# Designing a nanobody against a carbohydrate-binding domain-containing protein

The target is a carbohydrate-binding domain-containing protein from Pseudomonadota.

Target sequence: MKILLTSLSLGAALTLGAADANAAEVIAIEQTDQAPLSDGRCGSEEWKLATKIELPAQVAVYLMHDRNSLFVCAKGKAEDYTVIDLYIEDAETGHFHNLHASAQLGQRLRTDKEWSETKFWELEDWSGFWVPYAGNEETEEGVRTKFLEGSHREIQVLRKKFVGNSWKMMIEVSGVHHEGKYGAQFIYPDNAVDIDESTWGTFSFSNSKSVRD

Starting nanobody, numbered sequentially along its chain: QVQLVESGGGSVQAGGSLRLSCVASGDTISNYAMGWFRQAPGKEREGVAALNTFIGKAYYADSVKGRFTVSLDNAKNTVYLQMNSLKPEDTALYYCAATPATRFGGSSDEFYRYWGQGTQVTVSA

This is the structural model for those sequences.
Amino acid sequence: MKILLTSLSLGAALTLGAADANAAEVIAIEQTDQAPLSDGRCGSEEWKLATKIELPAQVAVYLMHDRNSLFVCAKGKAEDYTVIDLYIEDAETGHFHNLHASAQLGQRLRTDKEWSETKFWELEDWSGFWVPYAGNEETEEGVRTKFLEGSHREIQVLRKKFVGNSWKMMIEVSGVHHEGKYGAQFIYPDNAVDIDESTWGTFSFSNSKSVRD
Amino acid sequence: QVQLVESGGGSVQAGGSLRLSCVASGDTISNYAMGWFRQAPGKEREGVAALNTFIGKAYYADSVKGRFTVSLDNAKNTVYLQMNSLKPEDTALYYCAATPATRFGGSSDEFYRYWGQGTQVTVSA
């Protein structure tokens, strides 16, 4: 009940109208001095201080930034083949961008009332981990890249891609197992709609706290 | 960790050809997406070509498309940039760059972690 007061009975049940939480959410993204690289894993030491968003089915999204980039990592369960889609408004143009990472990297643009076709591998100021990197292994043909199963997925977006110190953004994680079935997807903010940025979150690039904190 | 060394630069007249080489050491080049960049005097560094060695796809800046070709020799741990029909505006210091193959770096130099020292290409009128 006391734990319920903080997350379940007091705040969560009474203040979390799905529409209000989705429409009003402001997320401060933690700053890092170390870009996440090479291991393709969320929740590791390099993600220790990242902003964390909990989703159903033990799925989580981690966010952090430095001066140059936003880093986003979705973590599924061992059996998941996690897919991440970012939806970001370019406040300068009013256009919507979809950045997709699965076994393929692709993007879509919405300039009017329709999303474009996906352009795979033609990336502009963003990239991602499309196959989790797990180091190297020796084979009879030489050293080759070793990959984990696809339970983690990472996107890096250059901050120069979109104007402003905060972005209207919606996050979709899919390709996960939920209640014994593969293919579940979850959206943050909850009930966000990919054609209506008023339902999205405002993600801000926060400064590091001062030493007085 | 990979180390990259460019070679093959030099002086040519307009319409000529050069082939640049980027030799990798310390790791297998097929573990990386590779990029070629150039910086002319007084200008910002720009992407020229990119190769994702894992999926075998190459991408080129519009200014060089049809004239430049990137290729890979796994046995020599080397990526090449064949430059044909060279123009004076191709004069620049050319860099080879690499990033893990699980990332496709494209034309944005900010995605590339490992860089060579550069090799000079000079194209006279």

All structures and binding effects here are computed, not measured.

## Variant 1: T99I

Problem: Binder T99, in CDR3, makes no lasting target contact. What does isoleucine do here?

Solution: It brings a large predicted gain and enters the baseline. I99 has no lasting contact either, so the contacts do not explain the result.

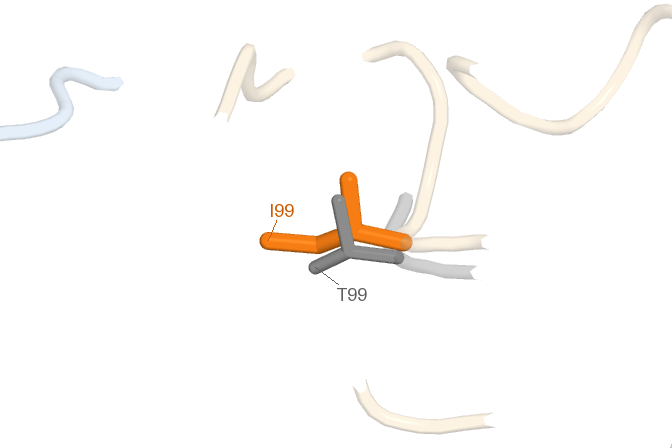
T99I, with the old side chain gray and the new orange; target residues, blue in other close-ups, are too distant to appear. In every panel, a dashed line is a polar contact in that particular model; only those that persist from model to model count as bonds in the text.

## Variant 2: R103G

Problem: Binder R103, in CDR3, hydrogen-bonds to target S127. What happens with glycine?

Solution: Predicted binding is far weaker, and the baseline stays. G103 only grazes target L105, S127 and G128, and the binder shifts, losing backbone hydrogen bonds to target W130. Arginine's side chain probably helps position the loop.

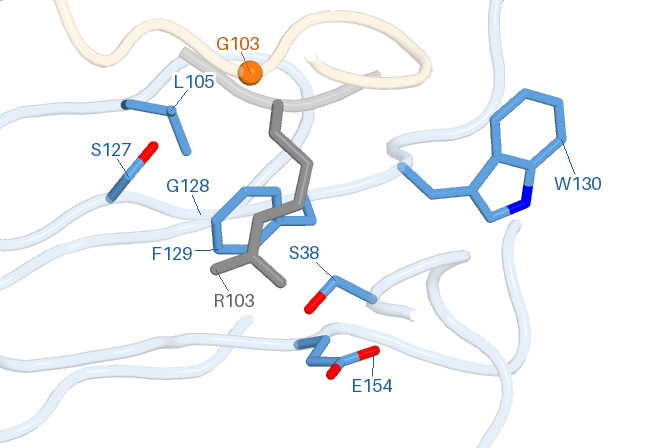
R103G beside target S38, L105, S127, G128 and W130.

## Variant 3: N31T

Problem: Binder N31, in CDR1, has no regular target partner. Does a change to threonine matter?

Solution: Predicted affinity is lower, so N31 stays. T31 also lacks a partner, leaving the loss unexplained.

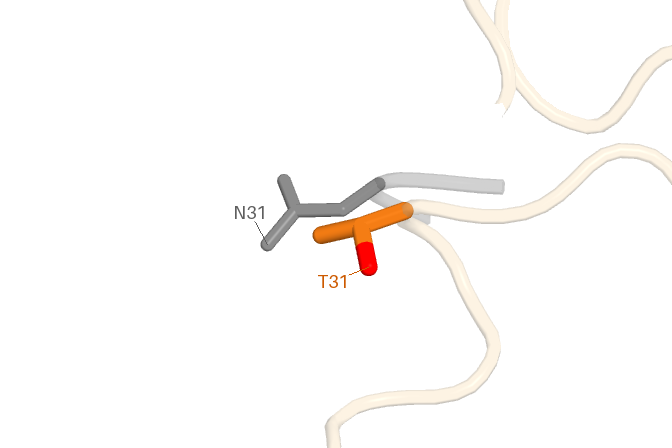
N31T, with no target residue near enough to draw.

## Variant 4: Y59M/E110W

Problem: Binder Y59, in CDR2, brushes target W121 and E122. Binder E110, in CDR3, rests against target L158 and forms a salt bridge with K160. How do methionine and tryptophan fare?

Solution: The variant is predicted to bind more tightly, and both changes are kept. M59 packs against target W121 and E122, W110 meets target N68 and L158, and binder S107 gains a backbone hydrogen bond to target L123. Better packing may be responsible, but this variant cannot separate the changes.

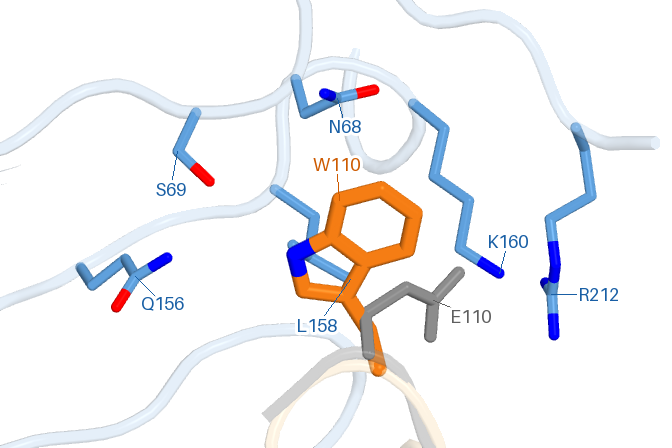
E110W near target N68, L158 and K160.

## Variant 5: I55D/R103K

Problem: Binder I55, in CDR2, lies against target W121. Binder R103 hydrogen-bonds to target S38, S127 and the G128 backbone, and touches F129. What follows from aspartate and lysine?

Solution: A large predicted loss rules out the pair. D55 loses steady contact, while K103 bonds to target Q156 instead. Lost hydrophobic packing, lysine's more limited hydrogen bonding, or both could be the cause.

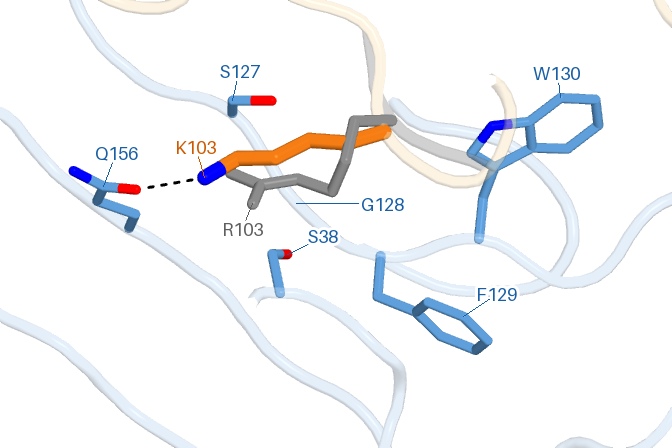
R103K among target S38, S127, G128, F129 and Q156.

## Variant 6: F111W

Problem: Binder F111, in CDR3, nestles among target D125, W126, S127, Q156 and L158. What does a larger ring do?

Solution: The modelled interaction gets much weaker, so F111 remains. W111 keeps most of those neighbours, but the binder moves and its A101 backbone loses a hydrogen bond to target W130. Tryptophan may be too bulky for the original fit.

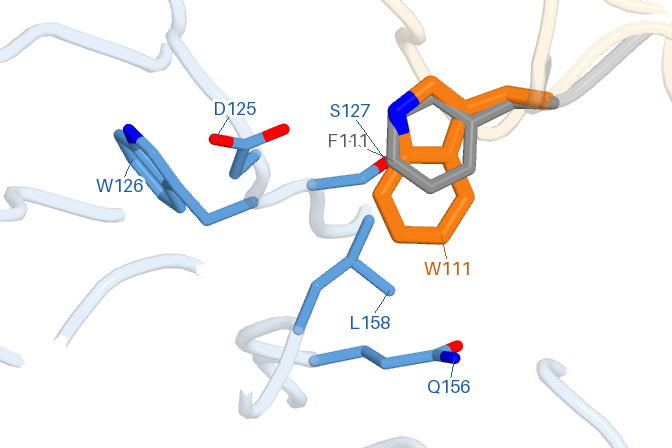
F111W near target D125, W126, S127, Q156 and L158, with the old binder laid onto the new pose.

## Variant 7: N52H/F111T

Problem: Binder N52, in CDR2, touches target W130, while F111 occupies the patch around target W126 and L158. What happens with histidine and threonine?

Solution: Predicted affinity is far lower, and neither change is kept. The binder cannot be placed reliably, so its contacts are unknown. Losing the phenyl ring plausibly hurts, though histidine may contribute.

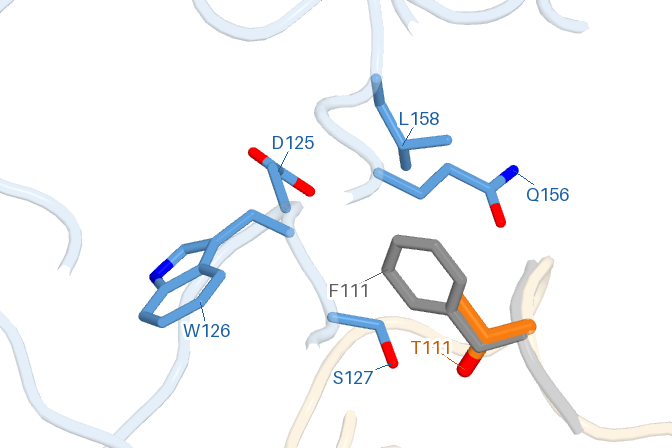
F111T near target W126, Q156 and L158, with the variant laid onto the earlier design's pose.

## Variant 8: M59K/G106Y

Problem: Binder M59 rests on target W121 and E122, and G106, in CDR3, skims target L123. How do lysine and tyrosine compare?

Solution: This variant is predicted to bind far more weakly and is dropped. No dependable binding position emerges. The added charge or crowding by tyrosine could be responsible.

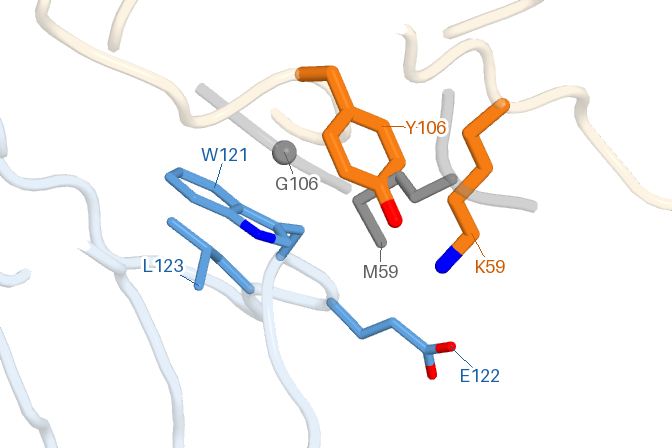
M59K/G106Y beside target W121, E122 and L123.

## Variant 9: F54I

Problem: Binder F54, in CDR2, contacts target W130 and P132. What is the effect of isoleucine?

Solution: Predicted binding is stronger, and I54 joins the baseline. It retains only the contact with target W130. A compact hydrophobic side chain may fit that ring better, although the contacts alone do not explain the gain.

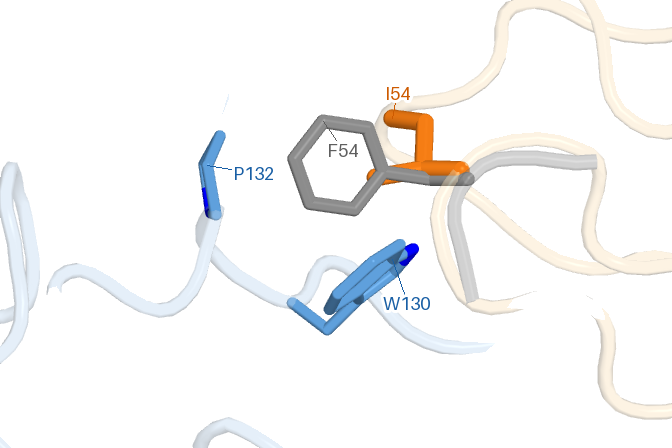
F54I beside target W130 and P132.

## Variant 10: F104M

Problem: Binder F104, in CDR3, packs against target W121 and L123, and its backbone bonds to target S127. How does methionine fare?

Solution: The result is a large predicted loss, and the baseline stands. The binder's placement becomes uncertain. A flexible chain probably cannot replace the ring's broad, rigid surface.

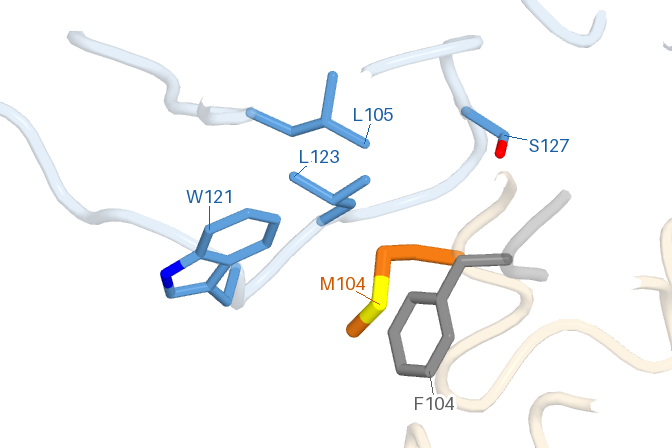
F104M near target L105, W121, L123 and S127.

## Variant 11: R103E

Problem: Binder R103 hydrogen-bonds to target S38, S127 and G128 and lies along F129. What does reversing its charge do?

Solution: Predicted binding is much weaker, so arginine stays. E103 only packs against target S38. Glutamate is shorter and cannot donate hydrogen bonds as arginine does, which likely explains the loss.

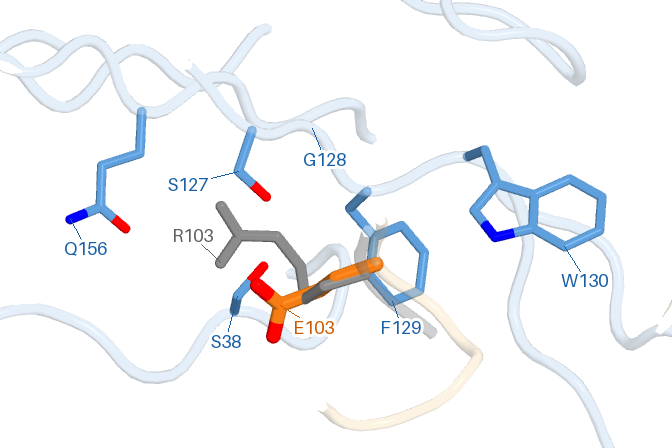
R103E among target S38, S127, G128 and F129.

## Variant 12: M59Y

Problem: Binder M59 contacts target W121 and E122. What if the original tyrosine returns?

Solution: The modelled interaction gets weaker, and M59 is retained. Tyrosine touches the same residues, so flexible methionine may simply fit them better. This suggests that Y59M contributes to the gain in variant 4.

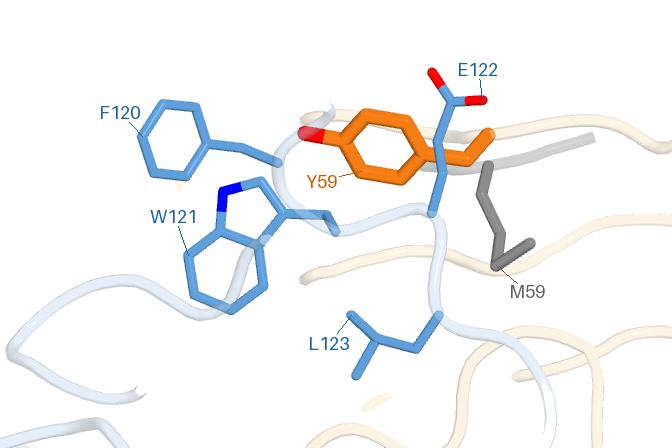
M59Y beside target F120, W121, E122 and L123.

## Variant 13: N52D

Problem: Binder N52 sits against target W130. How does the similarly shaped aspartate compare?

Solution: Predicted affinity is much lower, and the change is discarded. D52 still touches target W130, but binder I55 loses target W121 and binder R103 loses its bond to the target G128 backbone. A negative charge beside this aromatic surface may unsettle the wider interface.

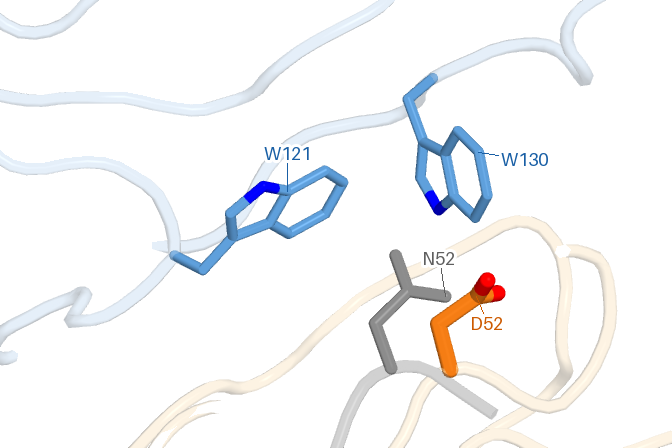
N52D near target W121 and W130.

## Variant 14: W110E

Problem: Binder W110 lies against target N68 and L158. What happens when glutamate is restored?

Solution: Predicted binding is essentially unchanged, and the baseline keeps W110. E110 touches target L158 and regains the salt bridge with K160, while binder S107 loses its bonds to target L123. These effects may offset each other, and Y59M now looks like the main contributor in variant 4.

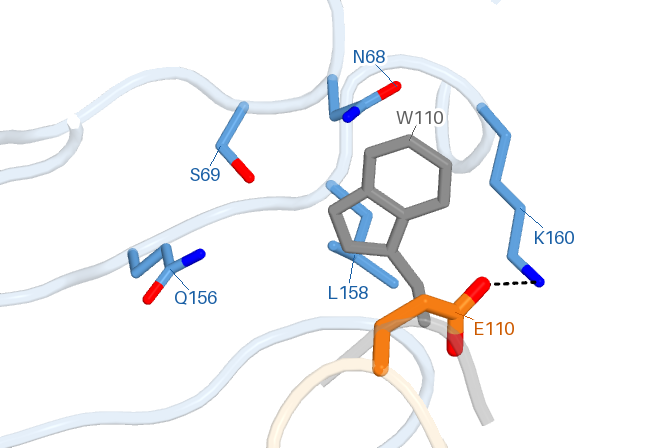
W110E near target N68, L158 and K160.

## Variant 15: R103L/F104Y

Problem: Binder R103 bonds to target S38, S127 and G128, while F104 rests on target W121 and L123. What do leucine and tyrosine bring?

Solution: The modelled interaction gets far weaker, and the baseline stays. L103 touches target S38 and F129 without hydrogen bonding. Y104 keeps the ring's contacts, adds target L105 and bonds to the target W121 backbone. Losing arginine's bonds may outweigh these additions, but neither change is tested alone.

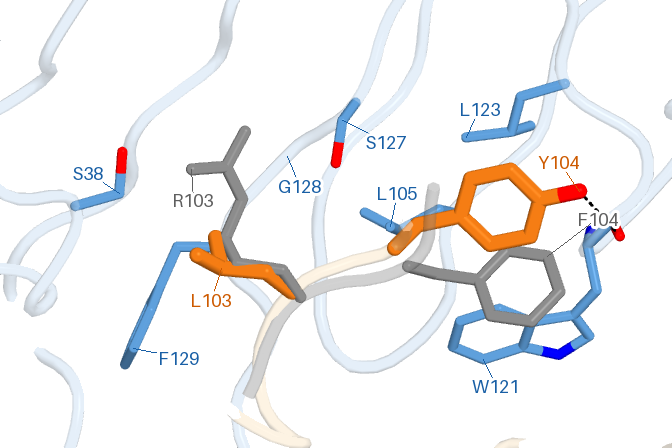
R103L/F104Y among target S38, L105, W121, L123, S127 and F129.

## Variant 16: F111V

Problem: Binder F111 contacts target D125, W126, S127, Q156 and L158. What does a smaller hydrophobic residue do?

Solution: The variant is predicted to bind much more weakly and is set aside. V111 just reaches target S127, and the binder shifts, losing CDR2 contacts with target W121 and E122. Valine is probably too small to anchor this patch.

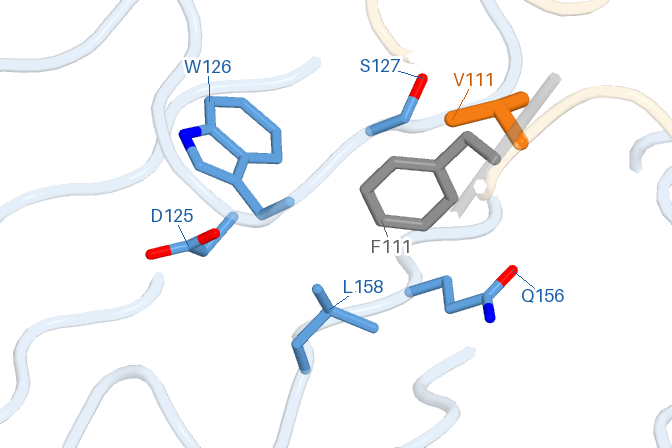
F111V near target D125, W126, S127, Q156 and L158.

## The final design

The best design carries F54I/Y59M/T99I/E110W. Its predicted binding is far stronger than the starting nanobody's, and its interface is modelled with confidence.

Final sequence: QVQLVESGGGSVQAGGSLRLSCVASGDTISNYAMGWFRQAPGKEREGVAALNTIIGKAMYADSVKGRFTVSLDNAKNTVYLQMNSLKPEDTALYYCAAIPATRFGGSSDWFYRYWGQGTQVTVSA

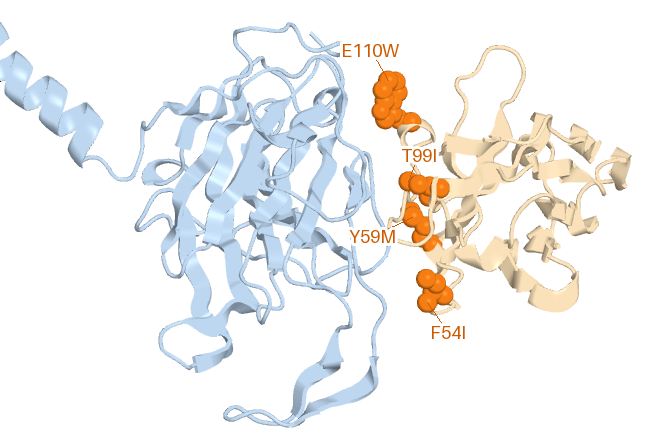
The final complex, with the target pale blue, the binder pale orange and side chains that differ from the start as orange spheres.

## What this target wants from a binder

The predictions favor a CDR3 that combines hydrogen bonding with well-fitted rings. Arginine at binder position 103 reaches target S38, S127 and G128, while the backbone of binder A101 and T102 bonds to target W130. Phenylalanine is favored at 104, against target W121 and L123, and at 111, in the patch around target W126 and L158. Position 110 accepts tryptophan or glutamate. Isoleucine is strongly favored over threonine at 99, for reasons the contacts do not reveal.

In CDR2, the predictions favor neutral N52 and aliphatic I54, I55 and M59 against the aromatic surface of target W121 and W130, although position 55 is never changed alone.

The changes to avoid, on these predictions, are removing or reversing the charged side chain at binder position 103, replacing the ring at 104 with methionine, enlarging or shrinking F111, and placing a negative charge at 52. Tyrosine at 59 and threonine at 31 carry smaller predicted costs.